# Fitting a minibinder to 4-oxalocrotonate tautomerase

A tryptophan, the only one in its chain, marked the binding site on this 4-oxalocrotonate tautomerase from Nitrobacteraceae. Nearby lay a strand available for backbone pairing and a largely nonpolar helix face.

Target sequence: MPHVIVKLYSGRSDEQKKLLANEITKTIMATLGSKEDAISVGIEDVEPTEWSERVHKPDVLGKPETIYKRPGG

Starting minibinder, 84 residues: MITITESRTRRRTDKDGNTYGSVTARGVDEDGNTIDGTATAEAPPGEQPPRIIIVLPPNDPDISDAALIAFAILLLRMVLKMFQ

Co-folded model of the target and the binder:
């Protein structure tokens, strides 16, 4: 089940984050052939002071991300 | 509109047999504002990537939300191609 985590600088609106999650979902469906209900997208806001630590670790560590796309829509 | 002006790909396999693919790229909008980003995907042996991480560091505030989204999607497409 593909799970996408986006780490981005704080300040983007929830509406923009939801649009991003929807576009990511479409791209995964087109590229991997996954069904929409198998895909989830989480977005984590990263504070400026923590940026270097978070960029060096590709998996999700520490703070939970907010889910912007759950499996099933 | 966002244009990729520079990109670098890496692929490696760790000690457990997991494959990592990563793309680091720079995009430029039509006004010359830049954005950098990285997409990383990890897959167990013989599997599609169950986990993908996209990192979008601080960008020029003049980059539109639409351009940011387009850039993230370009990164995602590039990293996923490494597993096709």
């Amino acid at each position: 089940m593909p799970h996408v985590i986006v780490k981005l600088y704080s300040g983007r609106s929830d509406e923009q984050k939801k649009l991003l999650a929807n576009e990511i979902t479409k791209t995964i469906m087109a590229t991997l052939g996954s069904k929409e209900d198998a895909i989830s997208v989480g977005i984590e806001d990263v504070e400026p002071t923590e940026w270097s630590e978070r960029v060096h670790k590709p998996d999700v560590l520490g703070k939970p991300e907010t889910i912007y796309k759950r499996p099933g829509g | 509109m966002i244009t990729i002006t520079e990109s670098r790909t890496r692929r490696r396999t760790d000690k457990d047999g997991n494959t990592y693919g990563s793309v680091t790229a720079r995009g430029v909008d039509e006004d010359g504002n830049t954005i950098d980003g990285t997409a990383t995907a990890e897959a167990p042996p013989g599997e599609q990537p169950p986990r993908i991480i996209i990192v979008l560091p601080p960008n020029d505030p003049d980059i539109s939300d639409a351009a940011l989204i387009a850039f993230a999607i370009l990164l995602l497409r590039m990293v996923l191609k490494m597993f096709q």

The binder's fourth strand paired with target His3, Ile5 and Lys7, and the following loop rested on the tryptophan, Trp51. The binder's helix ran along the target from Arg12 to Leu32.

All complexes were computed models, and every binding outcome was a prediction drawn from them rather than a measurement. Each candidate was made by editing the best binder so far, called the baseline.

## Candidate 1

Arg51→Val, Ile54→Trp, Asp65→Ser and Ala72→Tyr were together predicted to diminish binding. Trp54 packed against target Val6 instead of Val4, while Val51 and Tyr72 made fuller contact with target His3 and Leu20, respectively. However, Ser65 traded a salt bridge to target Arg12 for a hydrogen bond to Gln16, and the binder shifted. Crowding or the lost charge pair may have been responsible.

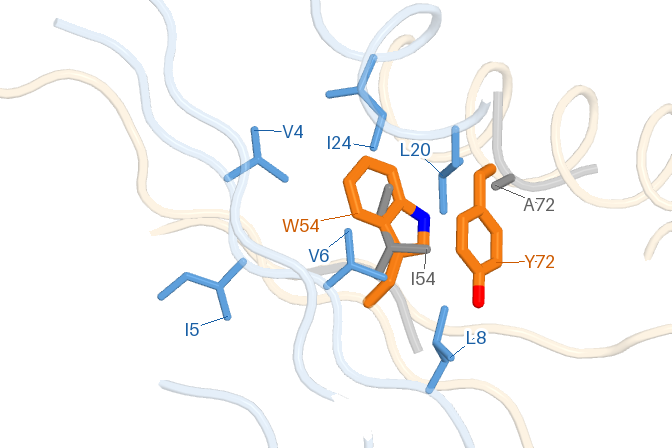
Ile54→Trp and Ala72→Tyr are shown near target Val4, Val6 and Leu20, with old side chains gray, new ones orange and target residues blue. The close-ups each come from a single predicted structure, whose polar contacts are dashed; the description keeps to bonds found in a majority of the models.

## Candidate 2

With Pro50→Asp, the binder was predicted to bind more tightly, and it became the baseline. Either residue made a backbone hydrogen bond to target His3, and some packing elsewhere was lost, so the contacts did not explain the gain. Aspartate's negative charge may have suited the target's nearby amino terminus.

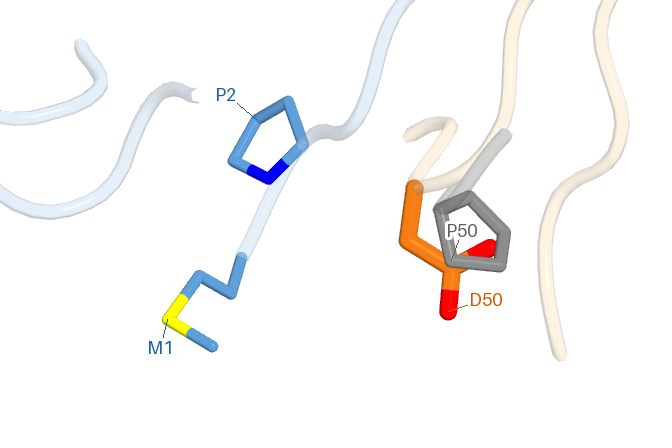
Pro50→Asp is shown beside target Met1 and Pro2.

## Candidate 3

Ala72→Gln with Leu80→Arg was expected to give a far weaker binder. Ala72 had grazed target Leu20, and Leu80 had covered target Thr31 and Leu32. The new complex could not be modeled reliably, so a mismatch between long polar side chains and these largely nonpolar surfaces remained a conjecture.

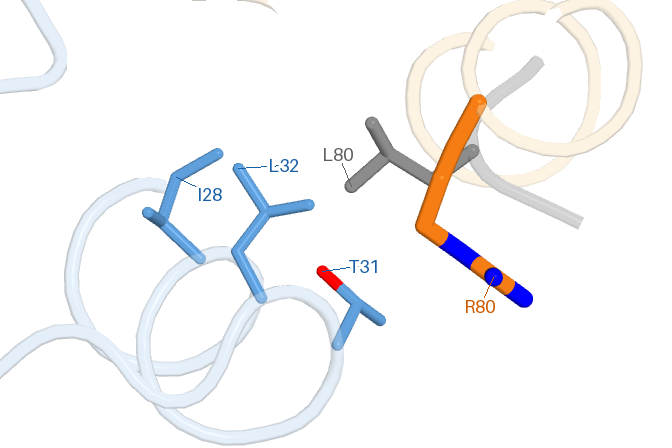
Leu80→Arg appears with target Ile28, Thr31 and Leu32.

## Candidate 4

The combination of Gln48→Leu, Ile53→Met, Pro58→Trp and Leu80→Gln was inferior by the score. Leu48 could not hydrogen-bond to the backbone of target Leu32, and Gln80 lost contact with that leucine while bonding to Thr31. Trp58 gave up the proline's packing on target Tyr9 and Trp51, and Met53 touched target Lys7 instead of Val60. Both ends of the interface seemed to loosen.

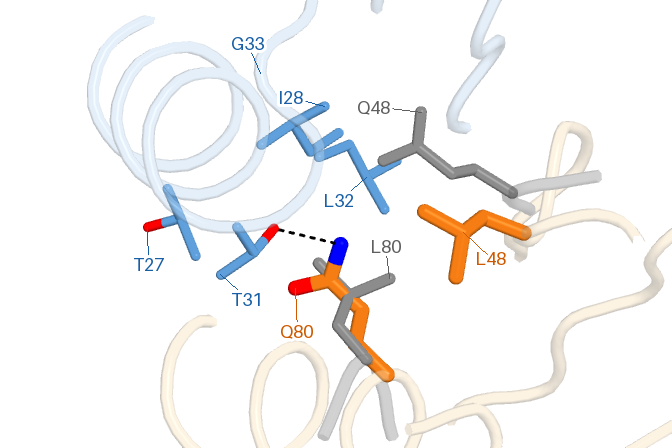
Leu80→Gln and Gln48→Leu are drawn around target Thr31 and Leu32.

## Candidate 5

Ile54→Leu and Val55→Leu were predicted to boost binding, and both were carried forward. Leu54 preserved the strand pairing and reached target Val4 and Ile24 as well as Val6. Binder Leu55 added target Lys7 and Trp51 to an existing contact with the target's own Val55. Broader packing on both faces of the strand probably helped.

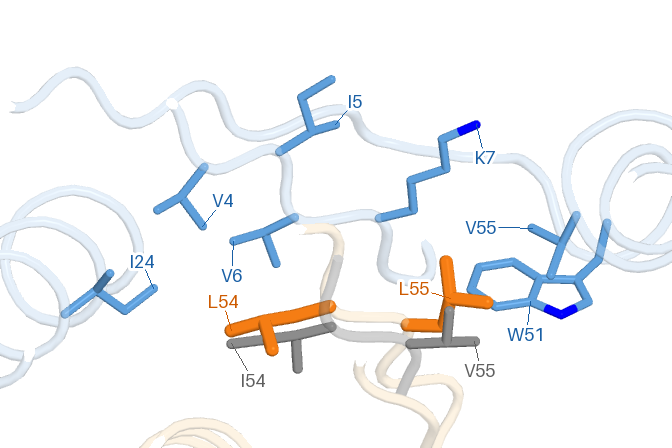
Ile54→Leu and Val55→Leu are shown among target Val4, Lys7, Ile24 and Trp51.

## Candidate 6

Introducing Ile53→Phe and Pro57→Trp was expected to reduce affinity. Phe53 gained packing against target Ile5 and Pro64, but Trp57 met the same target Tyr9 and Trp51 as the proline had, and binder Leu54 lost target Val4. The added bulk may have unsettled the strand's fit.

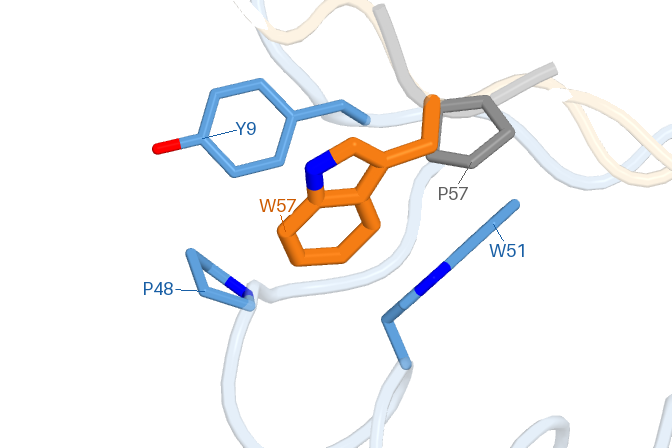
Pro57→Trp appears beside target Tyr9, Pro48 and Trp51.

## Candidate 7

The candidate bearing Gln48→Trp and Asp65→Gln was predicted to bind more weakly. Trp48 still lay against target Leu32 but no longer bonded to its backbone. Neutral Gln65 offered target Arg12 a hydrogen bond in place of a salt bridge. Either polar loss could have mattered.

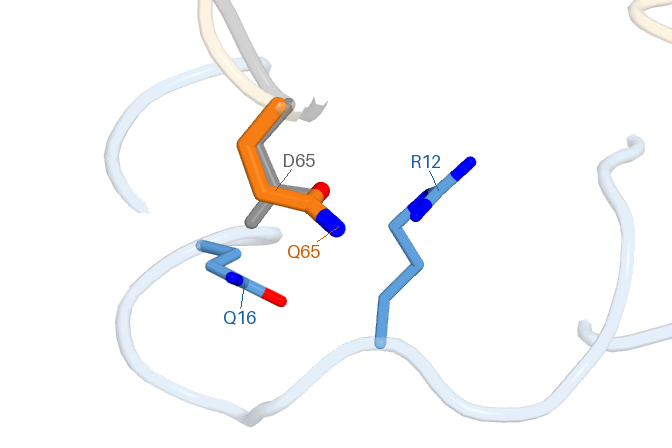
Asp65→Gln is drawn with target Arg12 and Gln16.

## Candidate 8

Leu56→Val left predicted binding essentially unchanged and was not adopted. The shorter side chain lost contact with target Val6, while the backbone bond to Lys7 survived, suggesting that this packing contributed little.

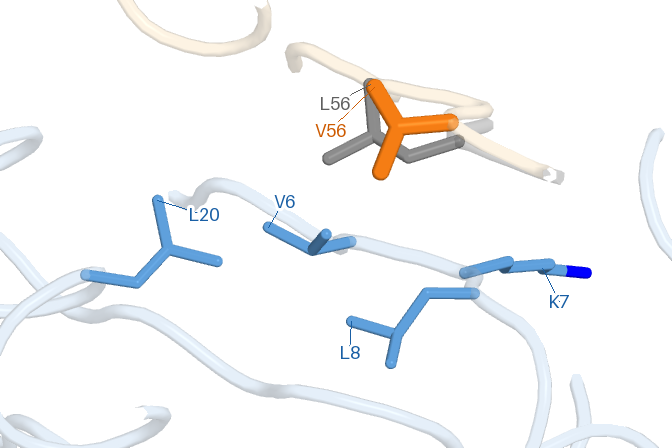
Leu56→Val is shown near target Val6, Lys7 and Leu8.

## Candidate 9

Together, Leu56→Phe and Leu68→Glu were predicted to diminish binding. Phe56 added contact with target Leu8, and Glu68 gained a salt bridge to target Arg12 and a hydrogen bond to Gln16. Losses nearby may have outweighed these gains: binder Leu55, Pro57 and Ile63 let go of target Trp51, Tyr9 and Arg12, respectively.

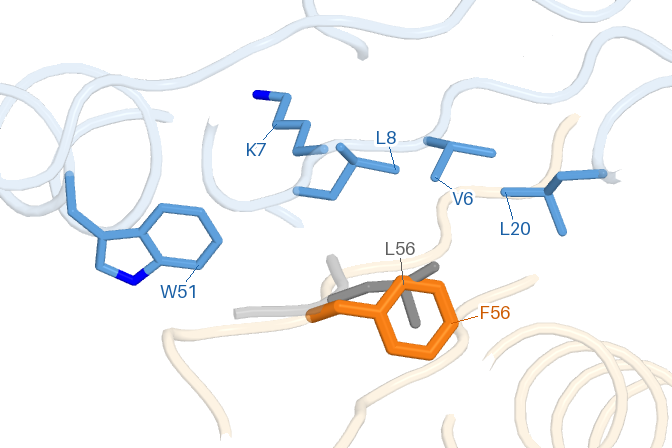
Leu56→Phe appears among target Val6, Leu8 and Leu20.

## Candidate 10

Asp50→Tyr with Leu55→Pro was expected to reduce affinity sharply. Tyr50 kept the backbone bond to target His3 but removed a negative charge. Pro55 still touched target Trp51 and Val55 but lost Lys7. Proline suits regular strands poorly, so distortion may have added to the cost.

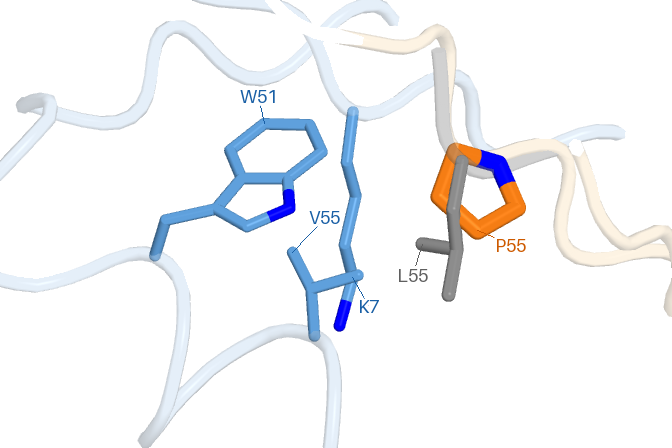
Leu55→Pro is drawn with target Lys7, Trp51 and Val55.

## Candidate 11

On its own, Asp50→Trp was inferior by the score. The backbone bond to target His3 persisted, leaving no contact change to explain the result, although a preference for negative charge here would fit.

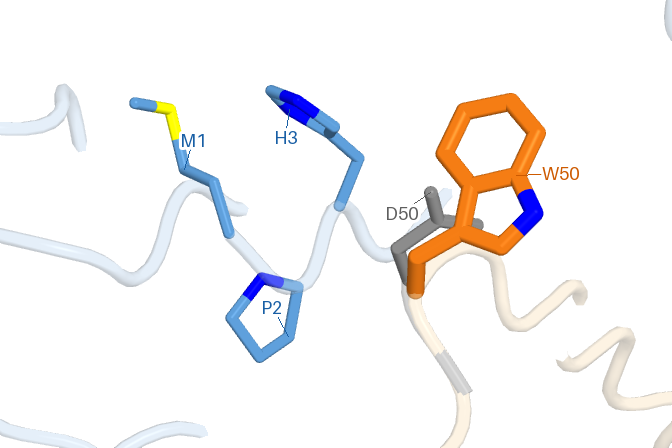
Asp50→Trp is shown beside target Met1, Pro2 and His3.

## Candidate 12

After Asp50→Ser, Leu54→Phe, Leu68→Phe and Leu76→Val, the design was predicted to bind far more weakly. Ser50 and Phe54 kept their predecessors' partners, and Phe68 added target Leu20, but the shorter Val76 no longer reached target Ile24. Binder Pro57 and Ile63 also lost target Tyr9 and Arg12. No single edit could be blamed.

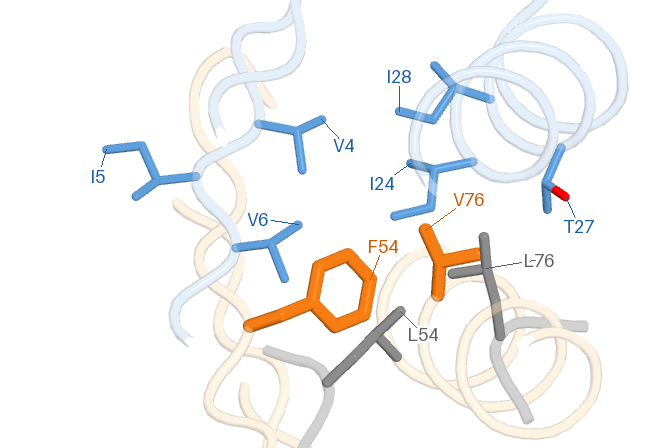
Leu54→Phe and Leu76→Val appear near target Val4, Val6, Ile24 and Thr27.

## Candidate 13

Arg12→Gln, in the binder's first strand, was expected to leave affinity about the same. Neither side chain touched the target consistently, which probably explained the indifference, and the baseline stood.

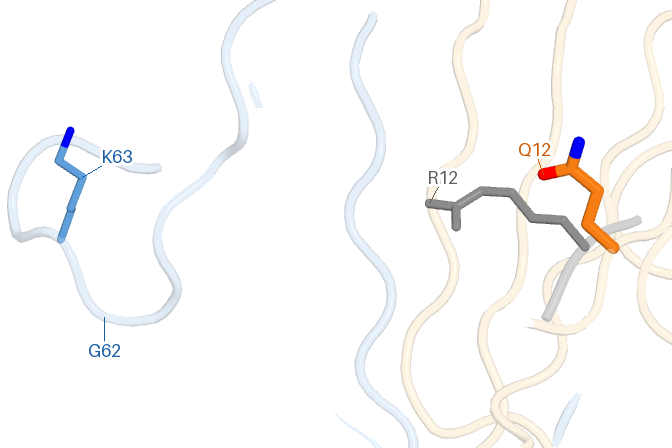
The binder's Arg12→Gln is drawn with target Gly62 and Lys63.

## Candidate 14

The Asp50→Phe candidate was expected to be a weaker binder. The bond to target His3 remained, while contacts with target Tyr9 and Trp51 were reshuffled farther along. As with tryptophan, an aromatic ring at position 50 found no new packing to offset the removed charge.

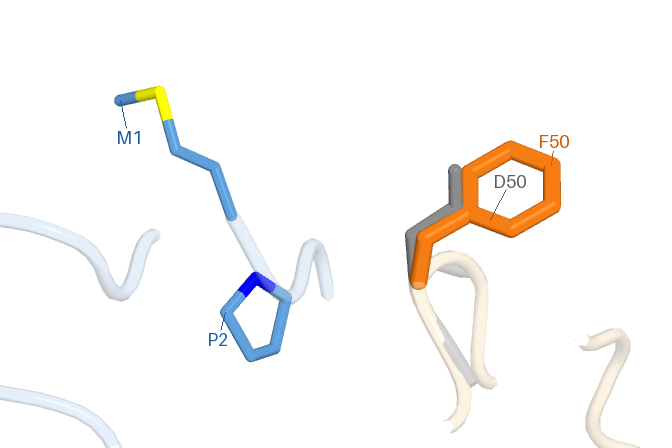
Asp50→Phe is shown next to target Met1 and Pro2.

## Candidate 15

Leu54→Ile with Pro57→Met was comparable to the baseline by the score and was set aside. Ile54 retained target Val4 but lost Val6 and Ile24, while Met57 maintained contact with target Tyr9 and Trp51. New packing of binder Leu56 and Leu68 against target Leu8 may have compensated.

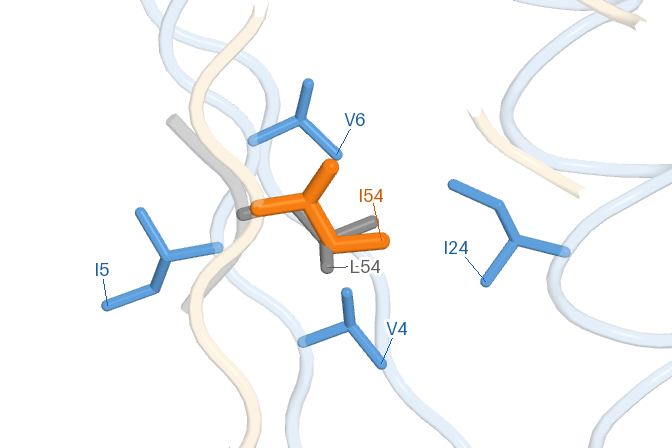
Leu54→Ile appears with target Val4, Val6 and Ile24.

## Candidate 16

Ile53→Arg, Leu54→Ile, Ile63→Phe and Leu74→Met were expected to enhance affinity, and all entered the baseline. Whereas Ile53 had only brushed target Ile5, Arg53 formed a salt bridge with target Asp59 and a hydrogen bond to the backbone of target Val55. These bonds plausibly outweighed repulsion from target Lys7, though arginine was never tested alone. Ile54 lost target Val6, Phe63 preserved a backbone bond to target Arg12, and position 74 still made no lasting contact.

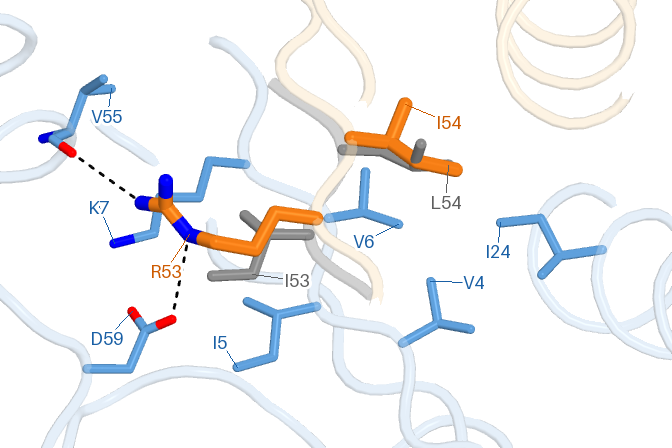
Leu54→Ile and Ile53→Arg are drawn among target Val4, Lys7, Ile24, Val55 and Asp59.

## Candidate 17

Leu68→Thr and Leu80→Arg were predicted to diminish binding greatly. Thr68 still touched target Arg12. Arg80 stayed against target Thr31 and Leu32 and even bonded to the Thr31 backbone, but binder Gln48 lost its bond to Leu32, and binder Leu55 lost target Trp51. Placing a charge on a nonpolar patch may have cost more than the new bond repaid.

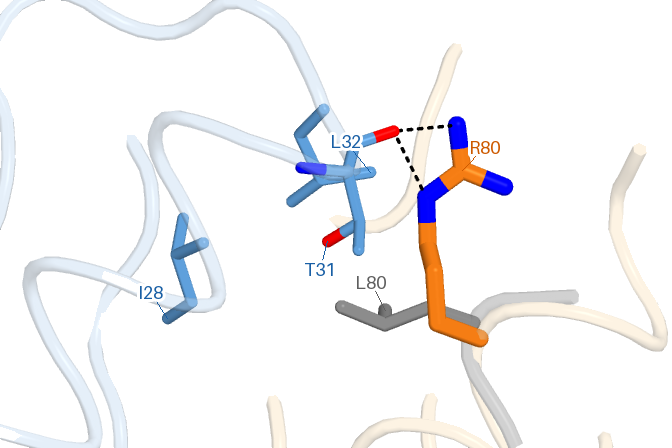
Leu80→Arg is shown against target Ile28, Thr31 and Leu32.

## The resulting design and its lessons

Candidate 16 was the best overall and was predicted to bind far more tightly than the start. It carried Pro50→Asp, Ile53→Arg, Val55→Leu, Ile63→Phe and Leu74→Met, with position 54 restored to isoleucine.

Final sequence: MITITESRTRRRTDKDGNTYGSVTARGVDEDGNTIDGTATAEAPPGEQPDRIRILLPPNDPDFSDAALIAFAIMLLRMVLKMFQ

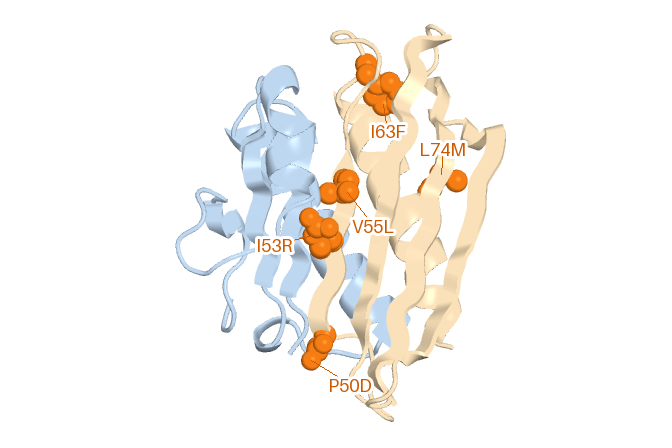
The final complex is shown with the target pale blue, the binder pale orange and side chains that differ from the start as orange spheres.

The predictions favored a binder strand paired through positions 50, 52, 54 and 56 with target His3, Ile5 and Lys7. Aspartate was preferred at 50, where single edits showed it ahead of proline, tryptophan and phenylalanine. Moderate aliphatic side chains suited the rest of the packing: isoleucine or leucine at 54, leucine at 55 against target Trp51, and leucine or valine at 56.

Evidence from combined edits also favored Arg53 opposite target Asp59, Asp65 opposite target Arg12, Gln48 bonded to target Leu32, and leucines at binder helix positions 68, 76 and 80. The features to avoid, judging by the candidates predicted to be weaker, were aromatic bulk along the pairing strand, proline at 55, and polar or charged side chains at 80.